# Designing a minibinder against a yeast glutaredoxin domain

Target, a glutaredoxin domain-containing protein from Saccharomycetaceae: MVSQETINHVKDLINEKDVFVASKSYCPYSKAALNTLFTELNVPTSKALVLQVNQLPEGSDIQDALLELTGQRTVPNIYIKGKHIGGNDDLQILKQSGKLEKLLEGILE

Starting binder, a helical design of 82 residues: DEYYYYYYNYEMYLIILEGFQEWADENPDEAEAIIEENPGLSADELMLKLLLEFFKDVADDKEYEYAEEMAKEAVEVYKELQ

This is the structural model for those sequences.
Amino acid sequence: MVSQETINHVKDLINEKDVFVASKSYCPYSKAALNTLFTELNVPTSKALVLQVNQLPEGSDIQDALLELTGQRTVPNIYIKGKHIGGNDDLQILKQSGKLEKLLEGILE
Amino acid sequence: DEYYYYYYNYEMYLIILEGFQEWADENPDEAEAIIEENPGLSADELMLKLLLEFFKDVADDKEYEYAEEMAKEAVEVYKELQ
């Protein structure tokens, strides 16, 4: 059972930077999303918070908090400018339509 | 054209196989349980079951609809690499 303290902490993390991604290091879909954001589109690492939840003792609690906040427990779990984007398929749809680059205006170098 | 699609699909399956190995390394008890529960399976059938469990961990509901097809292809790619 996830605590309200954990939920509030995750809300703060989501809004700390322009981009938030909950990820697992071995997840192909997380890897694809991170490649799109940081390699293909060059989002500065200074403007993003990426949590590898499989490598954090509290990672499962973070996923539980994200489930409570969004209805999504799976990774990647992506927020941009405080808005829930969803997973890799949602991100790729935004990219293919050109909307992702628009959403990232002011963030890209 | 077919070469172009094969190359991209092939590289995706290499990423899947790398992640699968990392998952198995991080979750040895879960992998061992599946092996123990299925003593009559061939190596290919066992790998398929392990990959399906991996996909339960990493795929969302929509992605999981394709997990069996992707796992079968990953087994075939793995066999080609041997």
């Amino acid at each position: 059972m996830v605590s309200q303290e954990t939920i509030n902490h995750v809300k703060d993390l989501i809004n700390e930077k322009d981009v938030f991604v909950a990820s697992k290091s071995y997840c192909p879909y997380s890897k694809a999303a991170l490649n799109t954001l940081f390699t293909e589109l060059n989002v500065p690492t200074s403007k993003a918070l990426v949590l590898q939840v499989n490598q954090l003792p509290e990672g499962s609690d973070i996923q539980d908090a994200l489930l409570e906040l969004t209805g999504q427990r799976t990774v990647p779990n992506i927020y941009i400018k405080g808005k829930h984007i969803g997973g890799n398929d949602d991100l790729q749809i935004l990219k293919q339509s050109g909307k992702l680059e628009k959403l990232l205006e002011g963030i890209l170098e | 054209d077919e070469y172009y699609y094969y190359y991209y699909n092939y590289e995706m399956y290499l990423i899947i196989l790398e992640g699968f190995q990392e998952w198995a390394d991080e979750n040895p008890d879960e992998a061992e349980a599946i092996i123990e529960e299925n003593p009559g399976l061939s190596a290919d059938e066992l790998m398929l079951k392990l990959l399906l469990e991996f996909f339960k961990d990493v795929a969302d509901d929509k992605e999981y609809e394709y997990a069996e097809e992707m796992a079968k292809e990953a087994v075939e790619v793995y066999k080609e690499l041997q």

The site centres on target K24 to Y29, where a loop runs into a helix that continues through K31, A32 and N35. Nearby are target T74 on another loop and a helical stretch carrying N88, D89, Q92 and I93. The starting binder approaches mainly with helices 2 and 4, along with the beginning of helix 5.

All structures and binding effects here are computed from predicted complexes, and none is measured. Each design adds one edit to the best design so far, and an edit is carried forward only when it is predicted to improve binding.

## The patch around target Y26 and P28

What W23Y is predicted to do to binding is weaken it. Binder W23, in helix 2, rests against target Y26, and the tyrosine does too. The contacts alone don't explain the loss, though the larger indole may cover the target ring better.

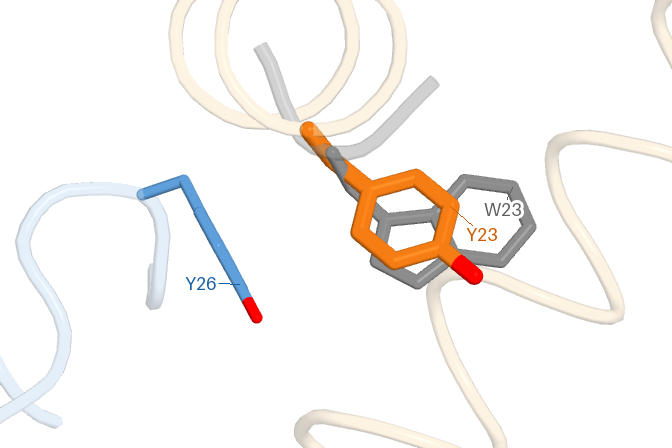
W23Y beside target Y26, with the old side chain in gray, the new one in orange and target residues in blue. Dashes in these pictures mark polar contacts in a single prediction; the description keeps to bonds found in a majority of the models.

With I16W, binding is expected to decrease relative to the starting design. Binder I16, also in helix 2, touches target P28, and tryptophan reaches Y29 as well. Binder E63 gains a hydrogen bond to Y29, but binder F54 and V58 come off P28, and E18 loses its salt bridge to target K31. The big ring probably props the surfaces apart.

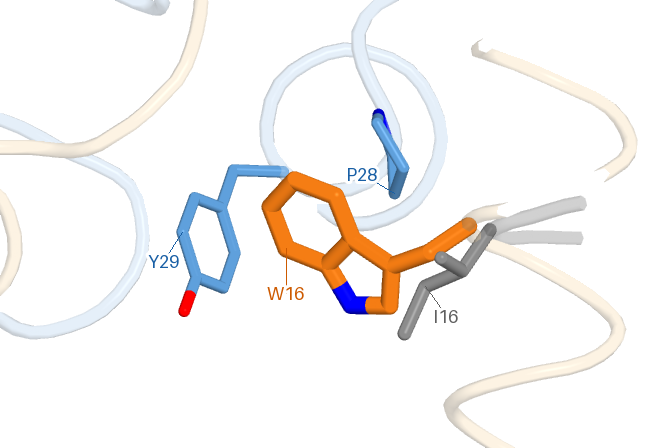
I16W with target P28 and Y29.

For the D57N variant, the predicted strength of binding shrinks. Binder D57, in helix 4, forms a salt bridge with target K24 and lies against target Y26, to which it also hydrogen bonds. Asparagine keeps none of this consistently, and a new contact between binder M12 and target Y29 doesn't compensate. Since the shapes are so similar, the missing charge is the likely cause.

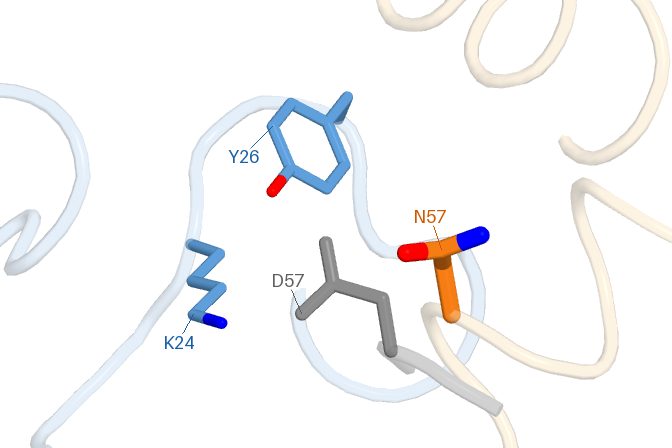
D57N with target K24 and Y26.

## Helix 5 and the loop before it

Following E63Q, the target is predicted to be bound far better than by the starting design. Binder E63, in helix 5, sits against target Y29 with its negative charge close to target D89. Glutamine keeps the Y29 contact and hydrogen bonds to D89, while binder M12 settles against Y29. Trading a repulsion for a hydrogen bond at nearly the same size plausibly explains the gain. This becomes the best design so far.

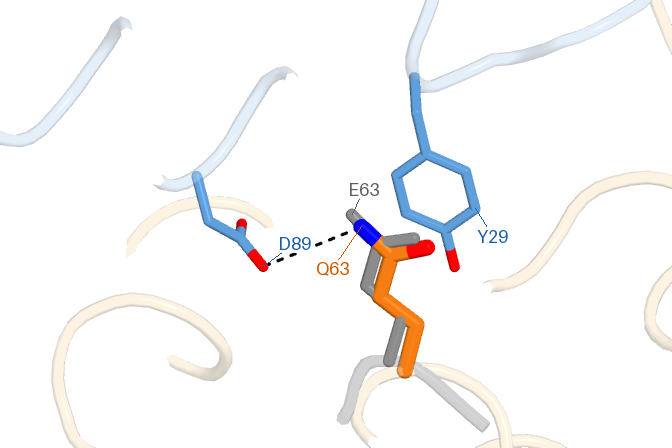
E63Q with target Y29 and D89.

The modelled consequence of E69D is preserved binding. Binder position 69 lies further along helix 5, where neither acid makes a lasting contact with the target, so shortening it has little to act on. E69 stays.

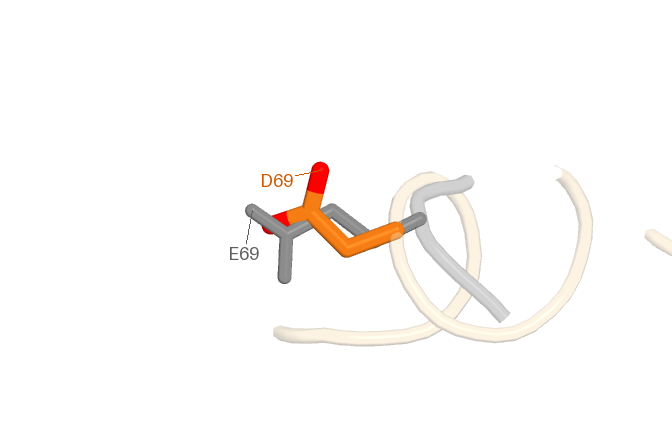
E69D, with no target residue near enough to be drawn.

What D60K does to predicted binding is weaken it sharply. Binder D60, in a loop, leans on target T74 and sits near the like charge of D89. Lysine forms salt bridges with target D89 and D90 but gives up T74. The short aspartate may matter for that fit or for the loop's shape. Either way, attractive new charge pairs don't guarantee a better design.

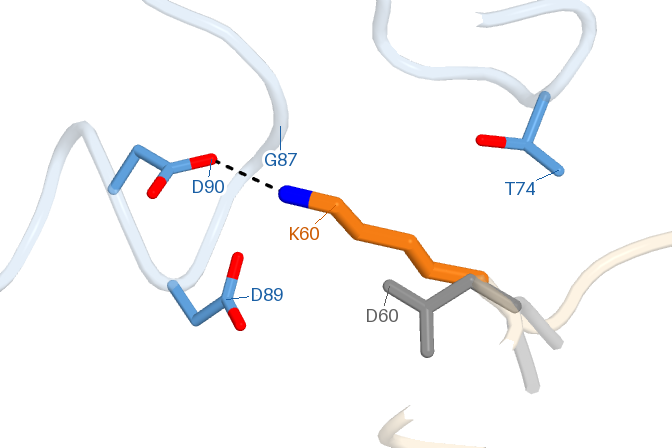
D60K with target T74, G87, D89 and D90.

## Helices 2 and 4 along target Y26 to N35

When W23Y is tried again, now alongside Q63, binding is expected to decrease relative to the best design so far. Both rings still meet target Y26, so the preference for tryptophan holds in both backgrounds with no change of contact partner to explain it.

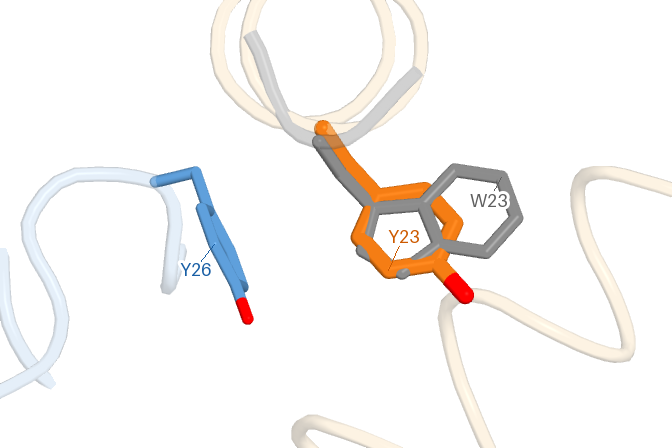
W23Y next to target Y26.

For the V58Y variant, predicted binding falls steeply. Binder V58, in helix 4, nestles against target Y26, C27 and P28. With tyrosine there, the prediction no longer places the binder reliably, so there are no new contacts to interpret. A spot that suits a compact valine probably has no room for a phenol ring.

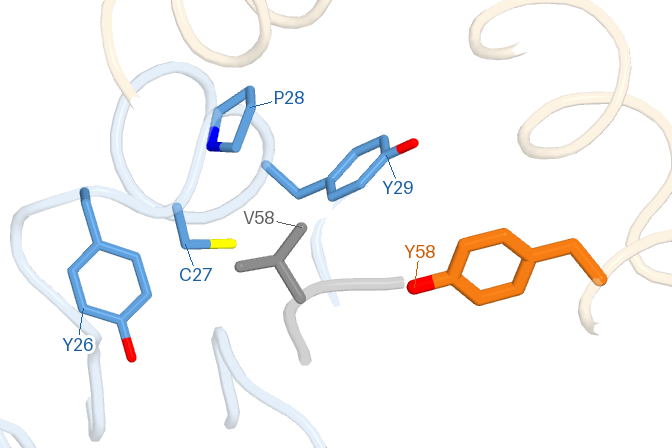
V58Y, laid onto the earlier design's pose, with target Y26, C27, P28 and Y29.

Following D57S, the target should be bound far worse than by the best design so far, according to the prediction. Serine only grazes target K24 and Y26, so the aspartate's salt bridge and hydrogen bond are gone. Taken with D57N, this suggests that a merely polar side chain can't replace the carboxylate.

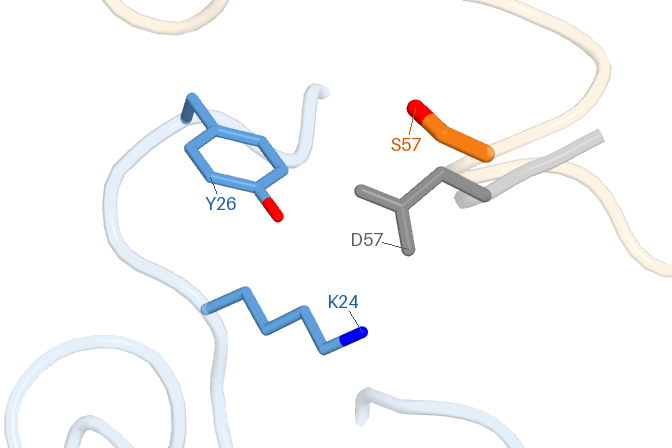
D57S with target K24 and Y26.

The predicted consequence of I15F is strengthened binding. Binder I15, in helix 2, contacts target P28 and K31. Phenylalanine keeps both and extends along the target helix to A32 and N35. Binder E18 also lies against K31 now, although E11 comes near the like charge of target E40. There seems to be open surface here for a ring to cover, and F15 joins Q63 in the best design so far.

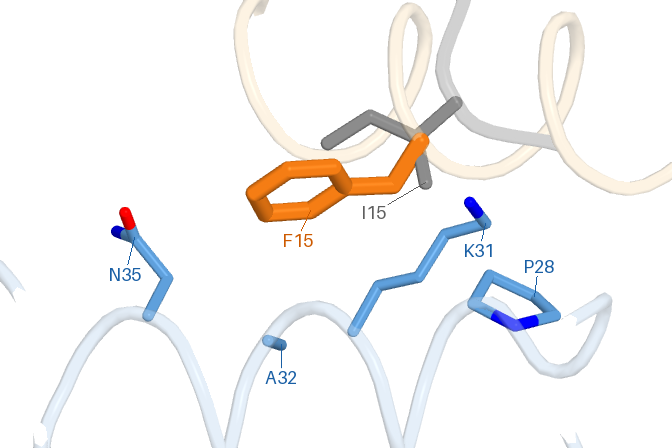
I15F with target P28, K31, A32 and N35.

What G19A does in the model is weaken binding severely. Binder G19, one turn further along helix 2, just brushes target Y26 and K31, and with alanine the binding mode becomes uncertain. Alanine normally suits a helix, so the likely problem is space: even a methyl group may block the close approach that glycine allows.

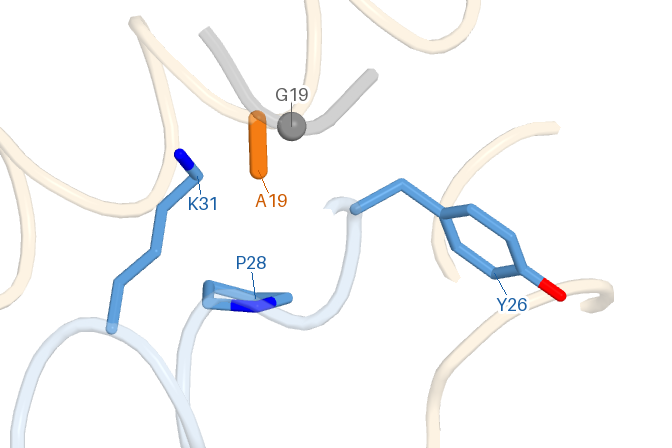
G19A with target Y26, P28 and K31.

## Helix 1 and the target helix carrying D89

With Y7Q, binding is expected to stay level with the best design so far. Binder Y7, in helix 1, lies against target Y29 and D89 and hydrogen bonds to N88 and D89. Glutamine holds no consistent contact, so those interactions appear to count for less than their appearance suggests. Y7 stays.

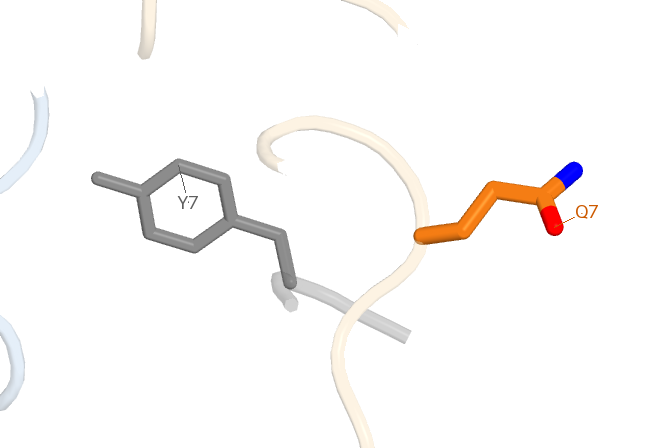
Y7Q, with the old binder laid onto the new pose and no target residue close enough to be drawn.

For the Y3F variant, the predicted strength of binding persists. Binder Y3 touches target D89 and hydrogen bonds to it. Phenylalanine, lacking the hydroxyl, loses that contact, and binder Y7 comes off target Y29. As this costs so little, helix 1 may be only loosely seated at this stage. The edit is not kept.

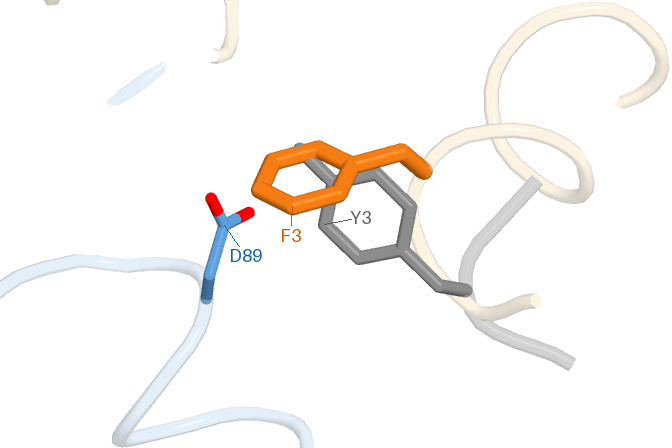
Y3F, with the old binder laid onto the new pose, near target D89.

Following Y7T, the target is predicted to be bound about as well as by the best design so far. Threonine, like glutamine, gives up the tyrosine's contacts with target Y29, N88 and D89. Two quite different replacements now suggest that this binder position is tolerant, and Y7 again stays.

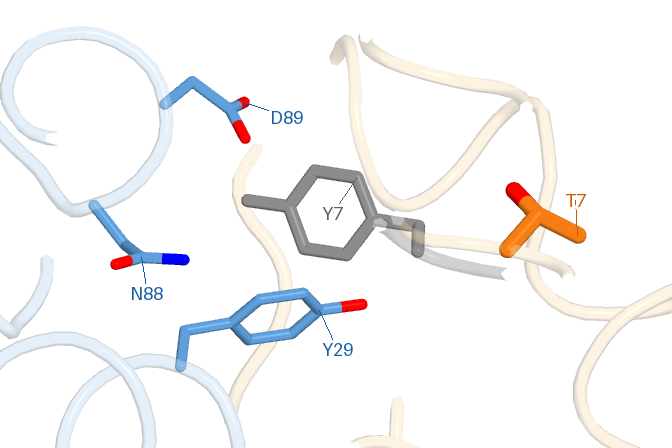
Y7T with target Y29, N88 and D89.

The computed consequence of E2F is strengthened binding. Binder E2 hardly reaches target Q96, whereas phenylalanine lies across D89, Q92 and I93. The rest of helix 1 adjusts: binder Y5 meets Q92, and Y6 meets Y29 and hydrogen bonds to N88, while Y3 stops lying against D89 and Y7 against Y29. The ring probably anchors the helix, and removing an acid from this acidic neighbourhood may help too. F2 is carried forward.

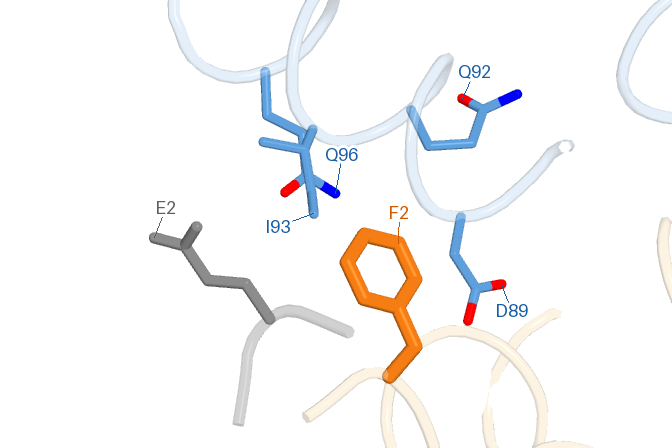
E2F, with the old binder laid onto the new pose, among target D89, Q92, I93 and Q96.

## The faces of target P28 and Y29 and their surroundings

What M12L is predicted to do to binding is weaken it greatly. Binder M12, in helix 2, spans target P28 and Y29, while leucine only skims P28. Some contacts appear elsewhere, but the hydrogen bonds from binder Q63 to target D89 and from binder E26 to target N54 disappear. Methionine's long, flexible chain seems to reach where a branched one can't.

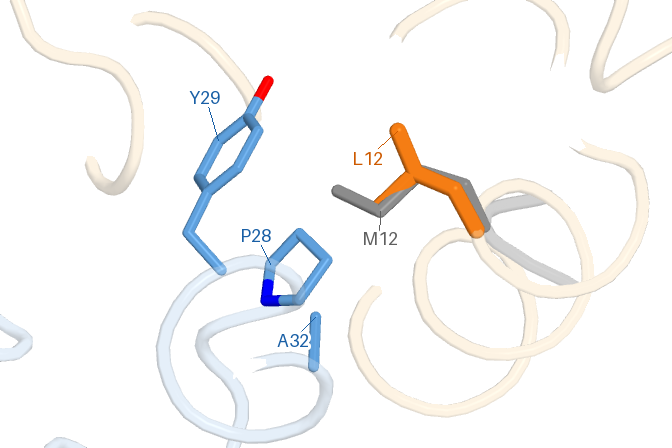
M12L with target P28, Y29 and A32.

With E11I, binding is expected to decrease relative to the best design so far. The edit removes the like-charge pairing of binder E11, in helix 2, with target E40, but isoleucine makes only glancing contact with target N35. Binder Y5 also lets go of Q92, and Y6 of D89. The disturbance to helix 1 may outweigh any relief of repulsion.

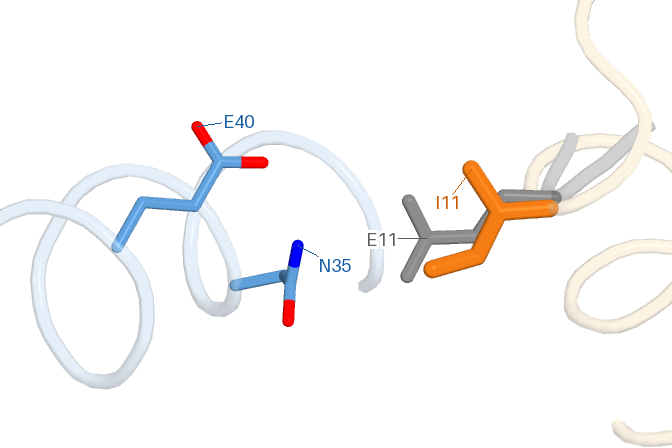
E11I with target N35 and E40.

For the F54Y variant, predicted binding holds about steady. Binder F54, in helix 4, rests on target P28. Tyrosine keeps that contact and adds a hydrogen bond to the backbone of target Y26, while binder D60 loses touch with T74. The gain and loss may cancel, and F54 stays.

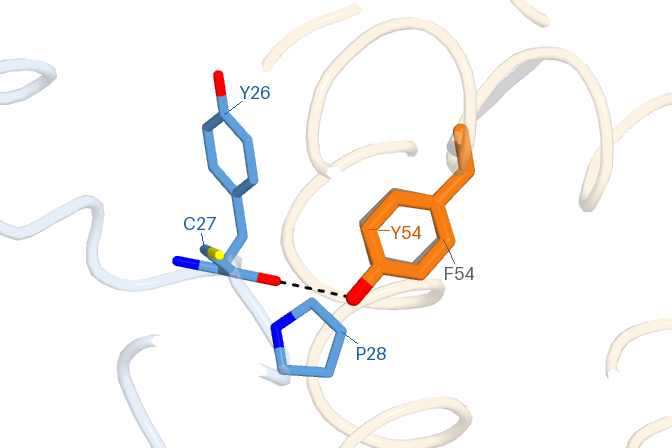
F54Y with target Y26, C27 and P28.

Following Y6F, the target is predicted to be bound worse than by the best design so far. Binder Y6 lies against target Y29 and D89 and hydrogen bonds to N88 and D89. Phenylalanine is left only loosely near N88 and D89, which suggests that the hydroxyl holds the ring in place.

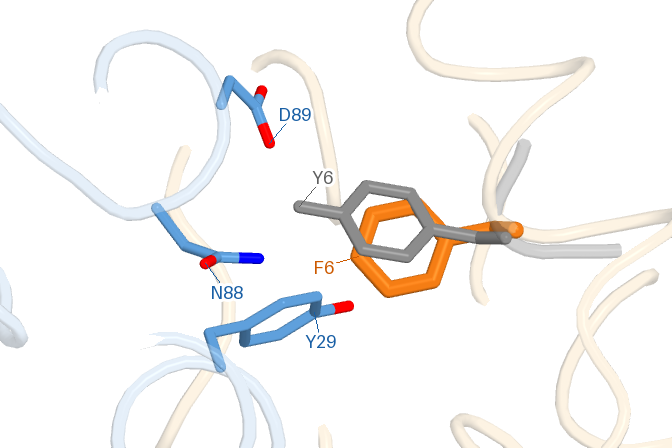
Y6F with target Y29, N88 and D89.

## What this target wants from a binder

The best design overall is E2F+I15F+E63Q. It has a confidently modelled interface and is predicted to bind far better than the start.

Its sequence: DFYYYYYYNYEMYLFILEGFQEWADENPDEAEAIIEENPGLSADELMLKLLLEFFKDVADDKQYEYAEEMAKEAVEVYKELQ

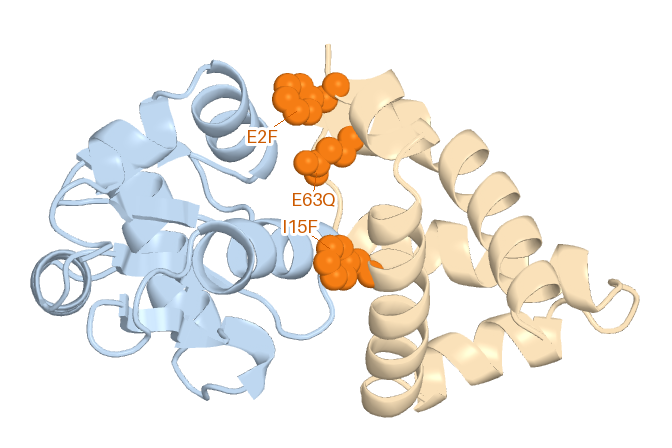
The final complex, with the target in pale blue, the binder in pale orange and the side chains that differ from the start as orange spheres.

The predictions favor a close, mostly nonpolar fit around target Y26 to Y29: flexible methionine at binder position 12, isoleucine at 16, glycine at 19, tryptophan at 23 and valine at 58, with either phenylalanine or tyrosine at 54. They reward phenylalanine at positions 2 and 15, where it can spread over neighbouring target helices.

Among the polar contacts, they favor aspartate at binder position 57 for target K24, neutral glutamine at 63 for target D89 and, with F2 in place, tyrosine at 6 for target N88 and D89. Position 69 looks tolerant, as do 3 and 7 when tested before F2 is added.

The predictions argue against extra bulk at binder positions 16, 19 and 58, and against removing the charge at 57. They also warn against treating every like-charge pair as a flaw, since the replacements tried for binder D60 and E11 both lower predicted binding.